The starting design is a helical minibinder of 67 residues that rests its first and third helices against strands and loops of its target, a hydroxyacylglutathione hydrolase from Pseudomonadota.

Target sequence: MNLNSIPAFQDNYIWVLNDETGRCLIVDPGEAAPVLKAITDNRWHPEAILLTHHHNDHVGGVADLCKQFPNLVVYGPQETINKGATKIVADGDKIALLGQQFQVFATPGHTLGHICFYSAPYLFCGDTLFSGGCGRLFEGTAAPDVSIVTEN

Starting binder: MSEEEVMEGIKRVIIKIMAGNFKSKRELEDIYDFLMRLLRASRNETNRDLIELLKSTAAEMIMNFNQ

On binder helix 1, Met7 lies against target Phe105, Lys11 forms a salt bridge with target Asp91, and Ile14, Ile15 and Met18 gather around target Thr107. On helix 3, Thr46 and Leu50 meet target Tyr118, and Thr57 reaches target Leu137. All structures and binding effects here are computed, and would need experiments to confirm them. Each round alters the baseline, meaning the best design so far.

## Round 1: Lys11→Glu/Ile15→Asn

Binder Lys11 pairs with target Asp91, and Ile15 rests on target Thr107. Does Lys11→Glu/Ile15→Asn weaken the predicted interaction?

Yes, severely, and no reliable pose emerges. Glutamate may repel the aspartate while asparagine gives up a nonpolar contact, but this round cannot separate the two effects. The starting design remains the baseline.

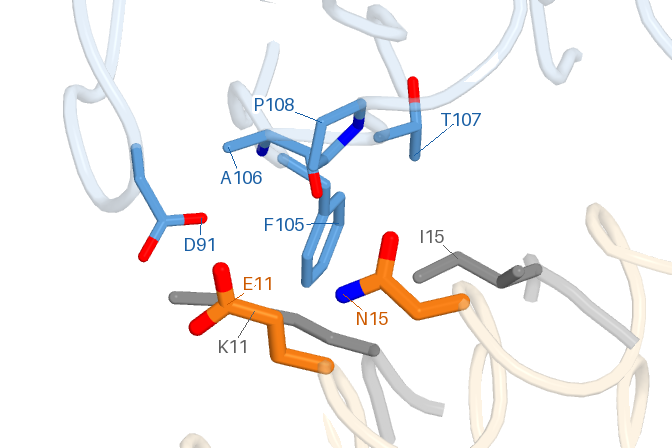
Lys11→Glu/Ile15→Asn near target Asp91 and Thr107, with old side chains gray, new ones orange and target residues blue. The close-ups each come from a single predicted structure, whose polar contacts are dashed; the text goes by what most predictions agree on, which may be fewer bonds.

## Round 2: Ala19→Lys/Asp49→Ile

Binder Ala19 has no consistent target contact, while Asp49 grazes target Tyr118 and Ala120. How does Ala19→Lys/Asp49→Ile fare against the baseline?

It is predicted to fare far worse, with no dependable placement, and is dropped. A branched, nonpolar side chain may fit poorly at position 49, though the added lysine could also be responsible.

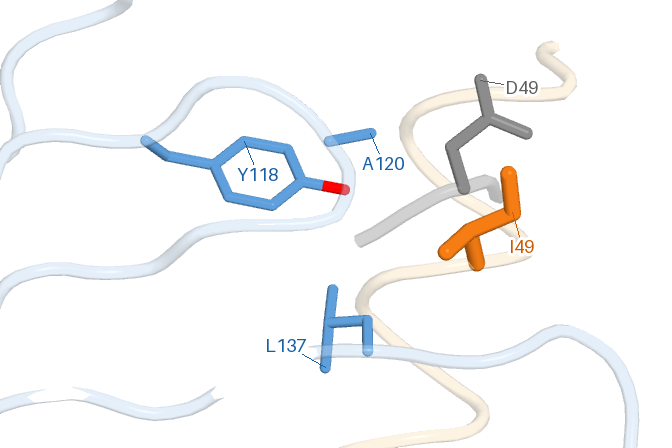
Asp49→Ile with target Tyr118, Ala120 and Leu137.

## Round 3: Lys11→Phe

Binder Lys11 offers a positive charge to target Asp91. Should you expect Lys11→Phe to leave binding intact, or change it?

Expect a large change for the worse. The variant has no trustworthy pose and is set aside. An aromatic ring cannot form a salt bridge, which suggests that nonpolar bulk is no replacement for charge here.

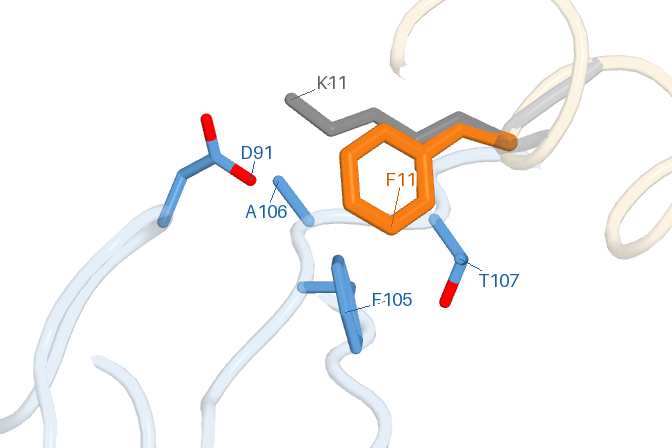
Lys11→Phe laid onto the earlier pose, near target Asp91 and Phe105.

## Round 4: Ile17→Leu

Binder Ile17, on helix 1, only brushes target Phe130 and Ile148. Does Ile17→Leu weaken or strengthen the association?

It strengthens the modelled association and joins the baseline. The leucine has no steady contact of its own, but the binder shifts, and its Lys11 now presses against target Asp91 and Phe105. The benefit may therefore be indirect, and it comes despite binder Glu8 approaching the like-charged Asp91.

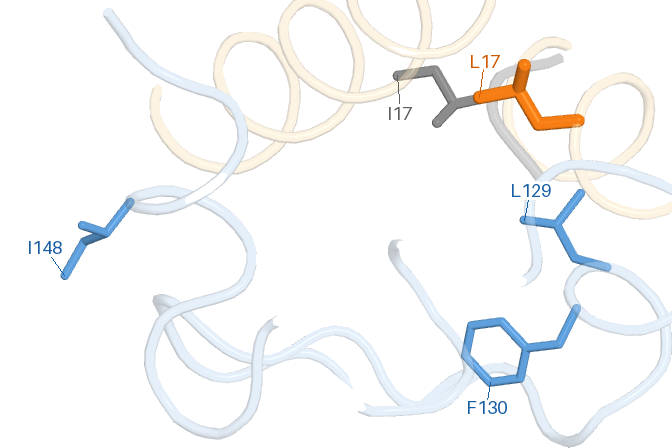
Ile17→Leu with target Leu129, Phe130 and Ile148.

## Round 5: Leu53→Phe

Binder Leu53, on helix 3, lightly touches target Tyr118, Pro121 and Leu123. Does Leu53→Phe weaken the interaction?

Yes, the predicted interaction is much weaker, so leucine stays. The ring settles against target Leu123 and Ile148 in a shifted pose. Accommodating it may compromise the fit elsewhere.

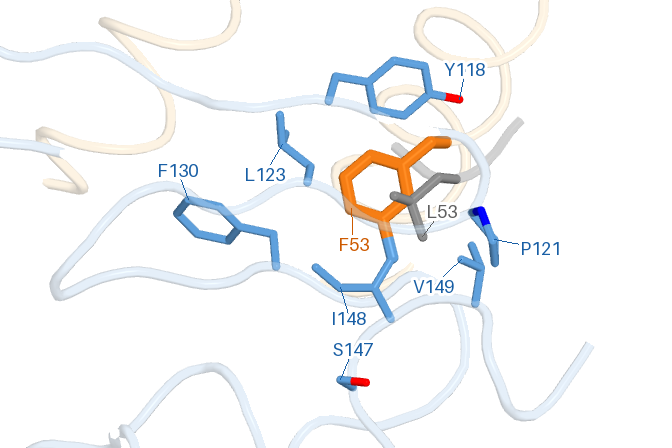
Leu53→Phe among target Tyr118, Pro121, Leu123 and Ile148.

## Round 6: Asp49→Phe

Binder Asp49, on helix 3, sits at the fringe of target Tyr118 and Ala120. How does Asp49→Phe compare with the baseline?

It fares far worse in the prediction, yields no convincing pose and is discarded. Together with the isoleucine variant, this suggests that large nonpolar groups suit this spot poorly.

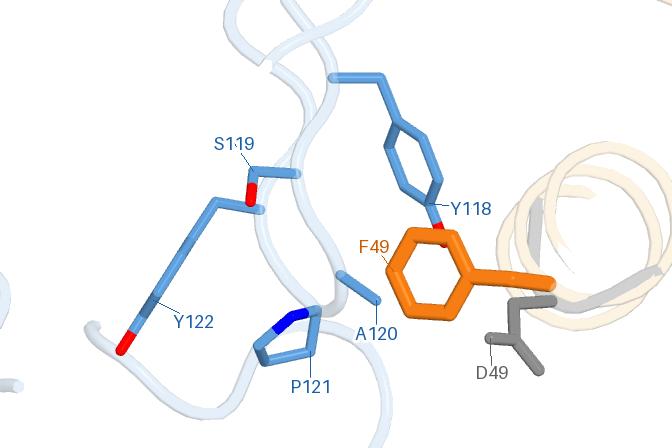
Asp49→Phe laid onto the earlier pose, beside target Tyr118, Ala120 and Pro121.

## Round 7: Ile15→Asn/Met61→Phe

Binder Ile15 now lies against target Thr107 and Pro108, while Met61, on helix 3, has no lasting contact. Should you expect Ile15→Asn/Met61→Phe to preserve binding or alter it?

Expect it to worsen, so neither substitution is kept. Asn15 still meets target Thr107 and hydrogen-bonds to the backbone of Pro108, and Phe61 finds no steady partner. The pose shifts, however, and binder Lys11 loses its packing on target Asp91 and Phe105. That loss may outweigh the new bond, though neither substitution can be blamed alone.

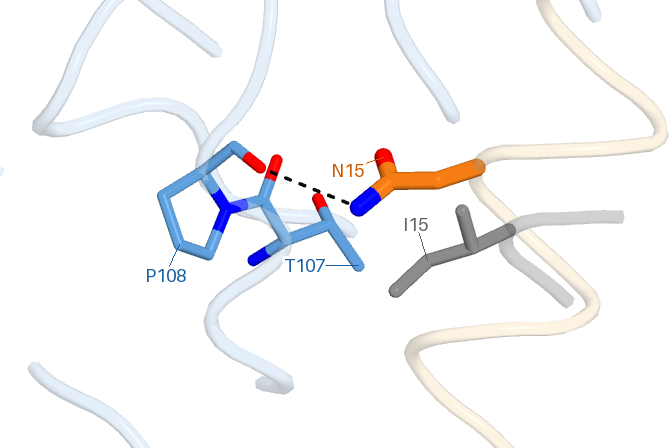
Ile15→Asn beside target Thr107 and Pro108.

## Round 8: Ile14→Met

Binder Ile14 nestles against target Thr107 and Leu123. Does Ile14→Met weaken or strengthen the association?

It weakens the computed association, and isoleucine stays. Methionine keeps both partners and adds target Phe105 and Cys116, while a shift brings binder Glu60 onto target Ile148. These contacts do not explain the decline. One possibility is that a flexible methionine costs more to hold in place than a compact isoleucine.

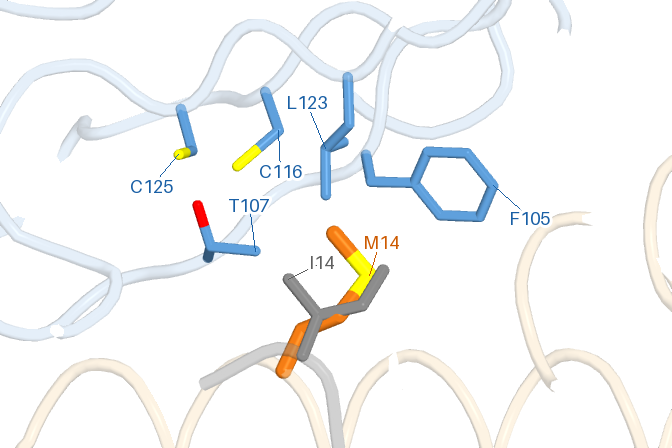
Ile14→Met among target Phe105, Thr107, Cys116 and Leu123.

## Round 9: Leu53→Val

Binder Leu53 skims target Tyr118, Pro121 and Leu123. Does shortening it with Leu53→Val weaken the interaction?

Yes, predicted binding weakens, and the baseline stands. The binder moves, placing valine against target Pro121, Phe130, Ser131 and Gly132. Since both a larger and a smaller side chain lose ground, leucine's size and shape probably suit this site.

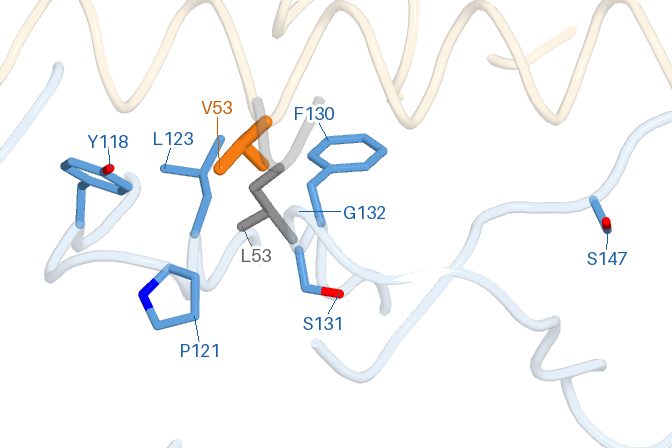
Leu53→Val with target Pro121, Phe130, Ser131 and Gly132.

## Round 10: Ile10→Leu

Binder Ile10, on helix 1, makes glancing contact with target Phe105. How does Ile10→Leu fare against the baseline?

It is predicted to fare about equally and is not carried forward. Leucine has no steady contact, although the shifted pose brings binder Thr46 onto target Gln103 and binder Asp49 onto target Tyr118. The position seems peripheral enough to tolerate this conservative exchange.

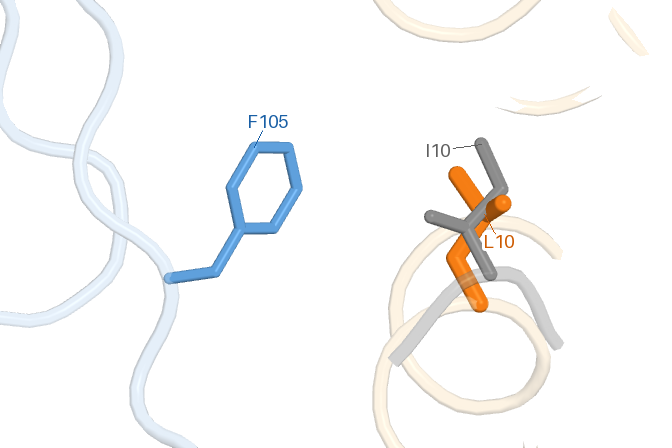
Ile10→Leu near target Phe105.

## Round 11: Asp49→Ser

Binder Asp49 still scarcely reaches target Tyr118 and Ala120. Should you expect Asp49→Ser to leave binding intact, or change it?

Expect a change for the better, and Ser49 enters the baseline. In an adjusted pose, the serine hydrogen-bonds to target Tyr118. A small, neutral, polar group probably fits beside the tyrosine more comfortably than a carboxylate or a bulky hydrophobic group.

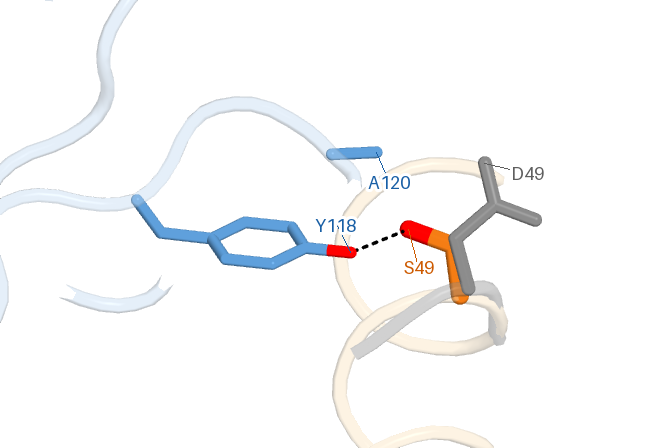
Asp49→Ser beside target Tyr118 and Ala120.

## Round 12: Thr46→Asp

Binder Thr46 leans on target Tyr118, one helical turn from Ser49. Does Thr46→Asp weaken or strengthen the association?

It weakens the modelled association, so threonine is retained. The pose shifts, and aspartate only grazes target Gln101 and Tyr118. It lacks threonine's methyl group and is costly to remove from water, which likely makes it a poorer neighbor for the ring.

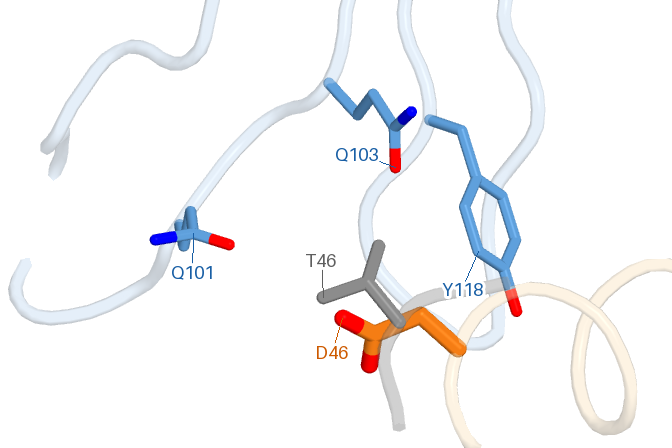
Thr46→Asp with target Gln101, Gln103 and Tyr118.

## Round 13: Lys11→Glu

Binder Lys11 lies along target Asp91, Phe105 and Ala106, keeping its salt bridge to the aspartate. Does Lys11→Glu alone weaken the interaction?

Yes, the predicted loss is large, with no credible pose, and lysine stays. Charge reversal is thus damaging even without the Ile15→Asn of round 1. The similar result with phenylalanine points to the salt bridge as an anchor.

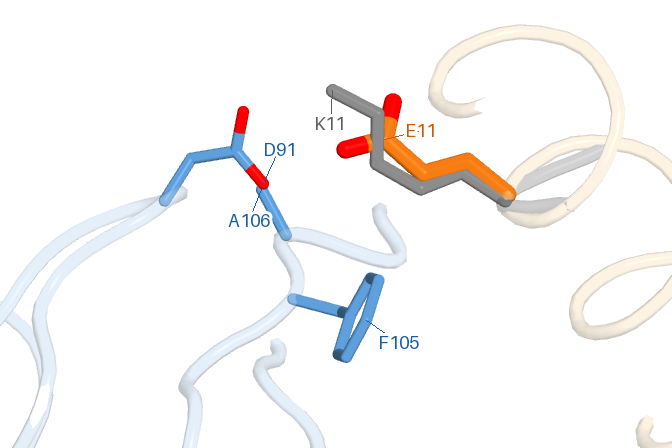
Lys11→Glu laid onto the earlier pose, near target Asp91, Phe105 and Ala106.

## Round 14: Asn47→Tyr

Binder Asn47, on helix 3, just reaches target Phe105. How does Asn47→Tyr compare with the baseline?

It is predicted to fare better and is carried forward. Tyrosine packs against Phe105, and its broad ring plausibly covers nonpolar surface that the short, polar asparagine leaves exposed.

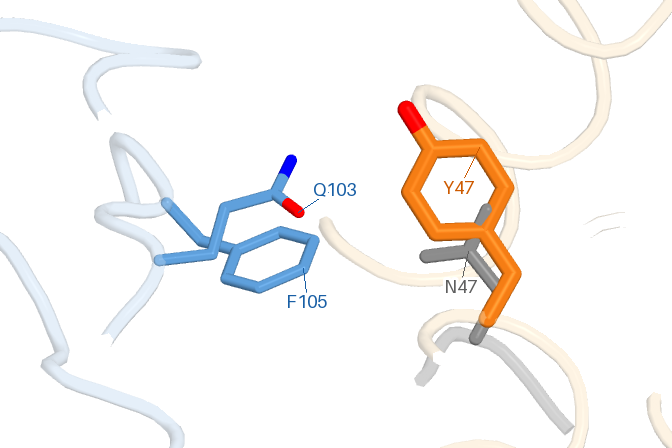
Asn47→Tyr beside target Gln103 and Phe105.

## Round 15: Ile14→Asn/Met18→Leu

Binder Ile14 contacts target Thr107 and Leu123, while Met18 rests on target His114 and Cys125. Should you expect Ile14→Asn/Met18→Leu to preserve binding or alter it?

Expect it to become far worse, so the pair is dropped. The binder adopts a different pose, with Asn14 touching target Leu123 and hydrogen-bonding to its backbone, and Leu18 meeting target Leu3, Trp15 and Tyr122. Added polarity at 14, shorter reach at 18, or both may undermine the original seating.

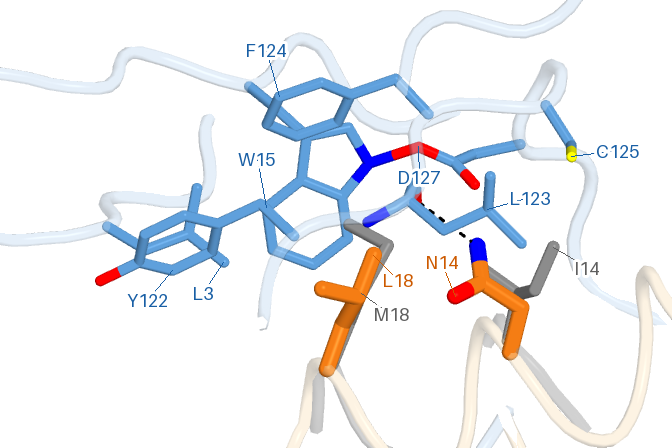
Ile14→Asn/Met18→Leu with the old binder laid onto the new pose, near target Leu3, Trp15, Tyr122 and Leu123.

## Round 16: Met7→Ser/Lys16→Ala

Binder Met7 lies against target Asp91 and Phe105, while Lys16, also on helix 1, has no regular partner. Does Met7→Ser/Lys16→Ala weaken or strengthen the association?

It strengthens the predicted association, and both substitutions are kept. The pose shifts, but neither new residue steadily touches the target. The contacts leave the gain unexplained, and neither substitution can take sole credit.

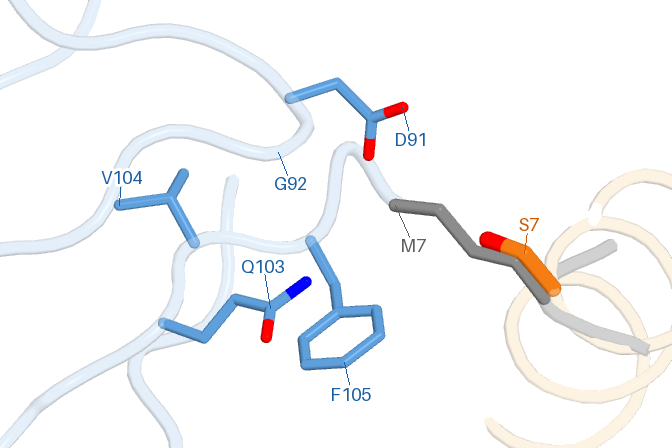
Met7→Ser near target Asp91, Gln103 and Phe105.

## What the predictions favor

The best design of the series combines Met7→Ser/Lys16→Ala/Ile17→Leu/Asn47→Tyr/Asp49→Ser. Its interface is confidently modelled, and its predicted binding ranks far above that of the start.

Final binder: MSEEEVSEGIKRVIIALMAGNFKSKRELEDIYDFLMRLLRASRNETYRSLIELLKSTAAEMIMNFNQ

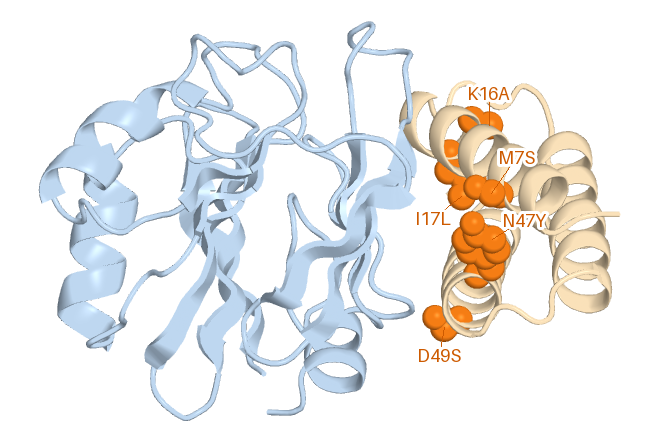
The final complex, with the target pale blue, the binder pale orange and side chains that differ from the start as orange spheres.

On binder helix 1, the predictions favor a positive Lys11 that pairs with target Asp91 and lies across Phe105 and Ala106. Nonpolar side chains surround it: Ile10 on target Phe105, Ile14 and Ile15 around target Thr107, Leu17 on target Phe130, and Met18 on target His114, Cys125 and Phe130. Small residues at binder positions 7 and 16 are favored as a pair.

On helix 3, they favor uncharged side chains around target Tyr118, with Thr46, Leu50 and Leu53 supplying packing and a small, polar Ser49 hydrogen-bonding to it. An aromatic Tyr47 covers target Phe105, and Thr57 meets target Phe130.

The predictions argue against removing or reversing the charge at binder position 11, placing aspartate at 46, adding hydrophobic bulk at 49 or resizing Leu53. They also disfavor methionine at 14 and the paired substitutions that put asparagine at 14 or 15. Extra contacts appear to help only when the rest of the binder stays well seated.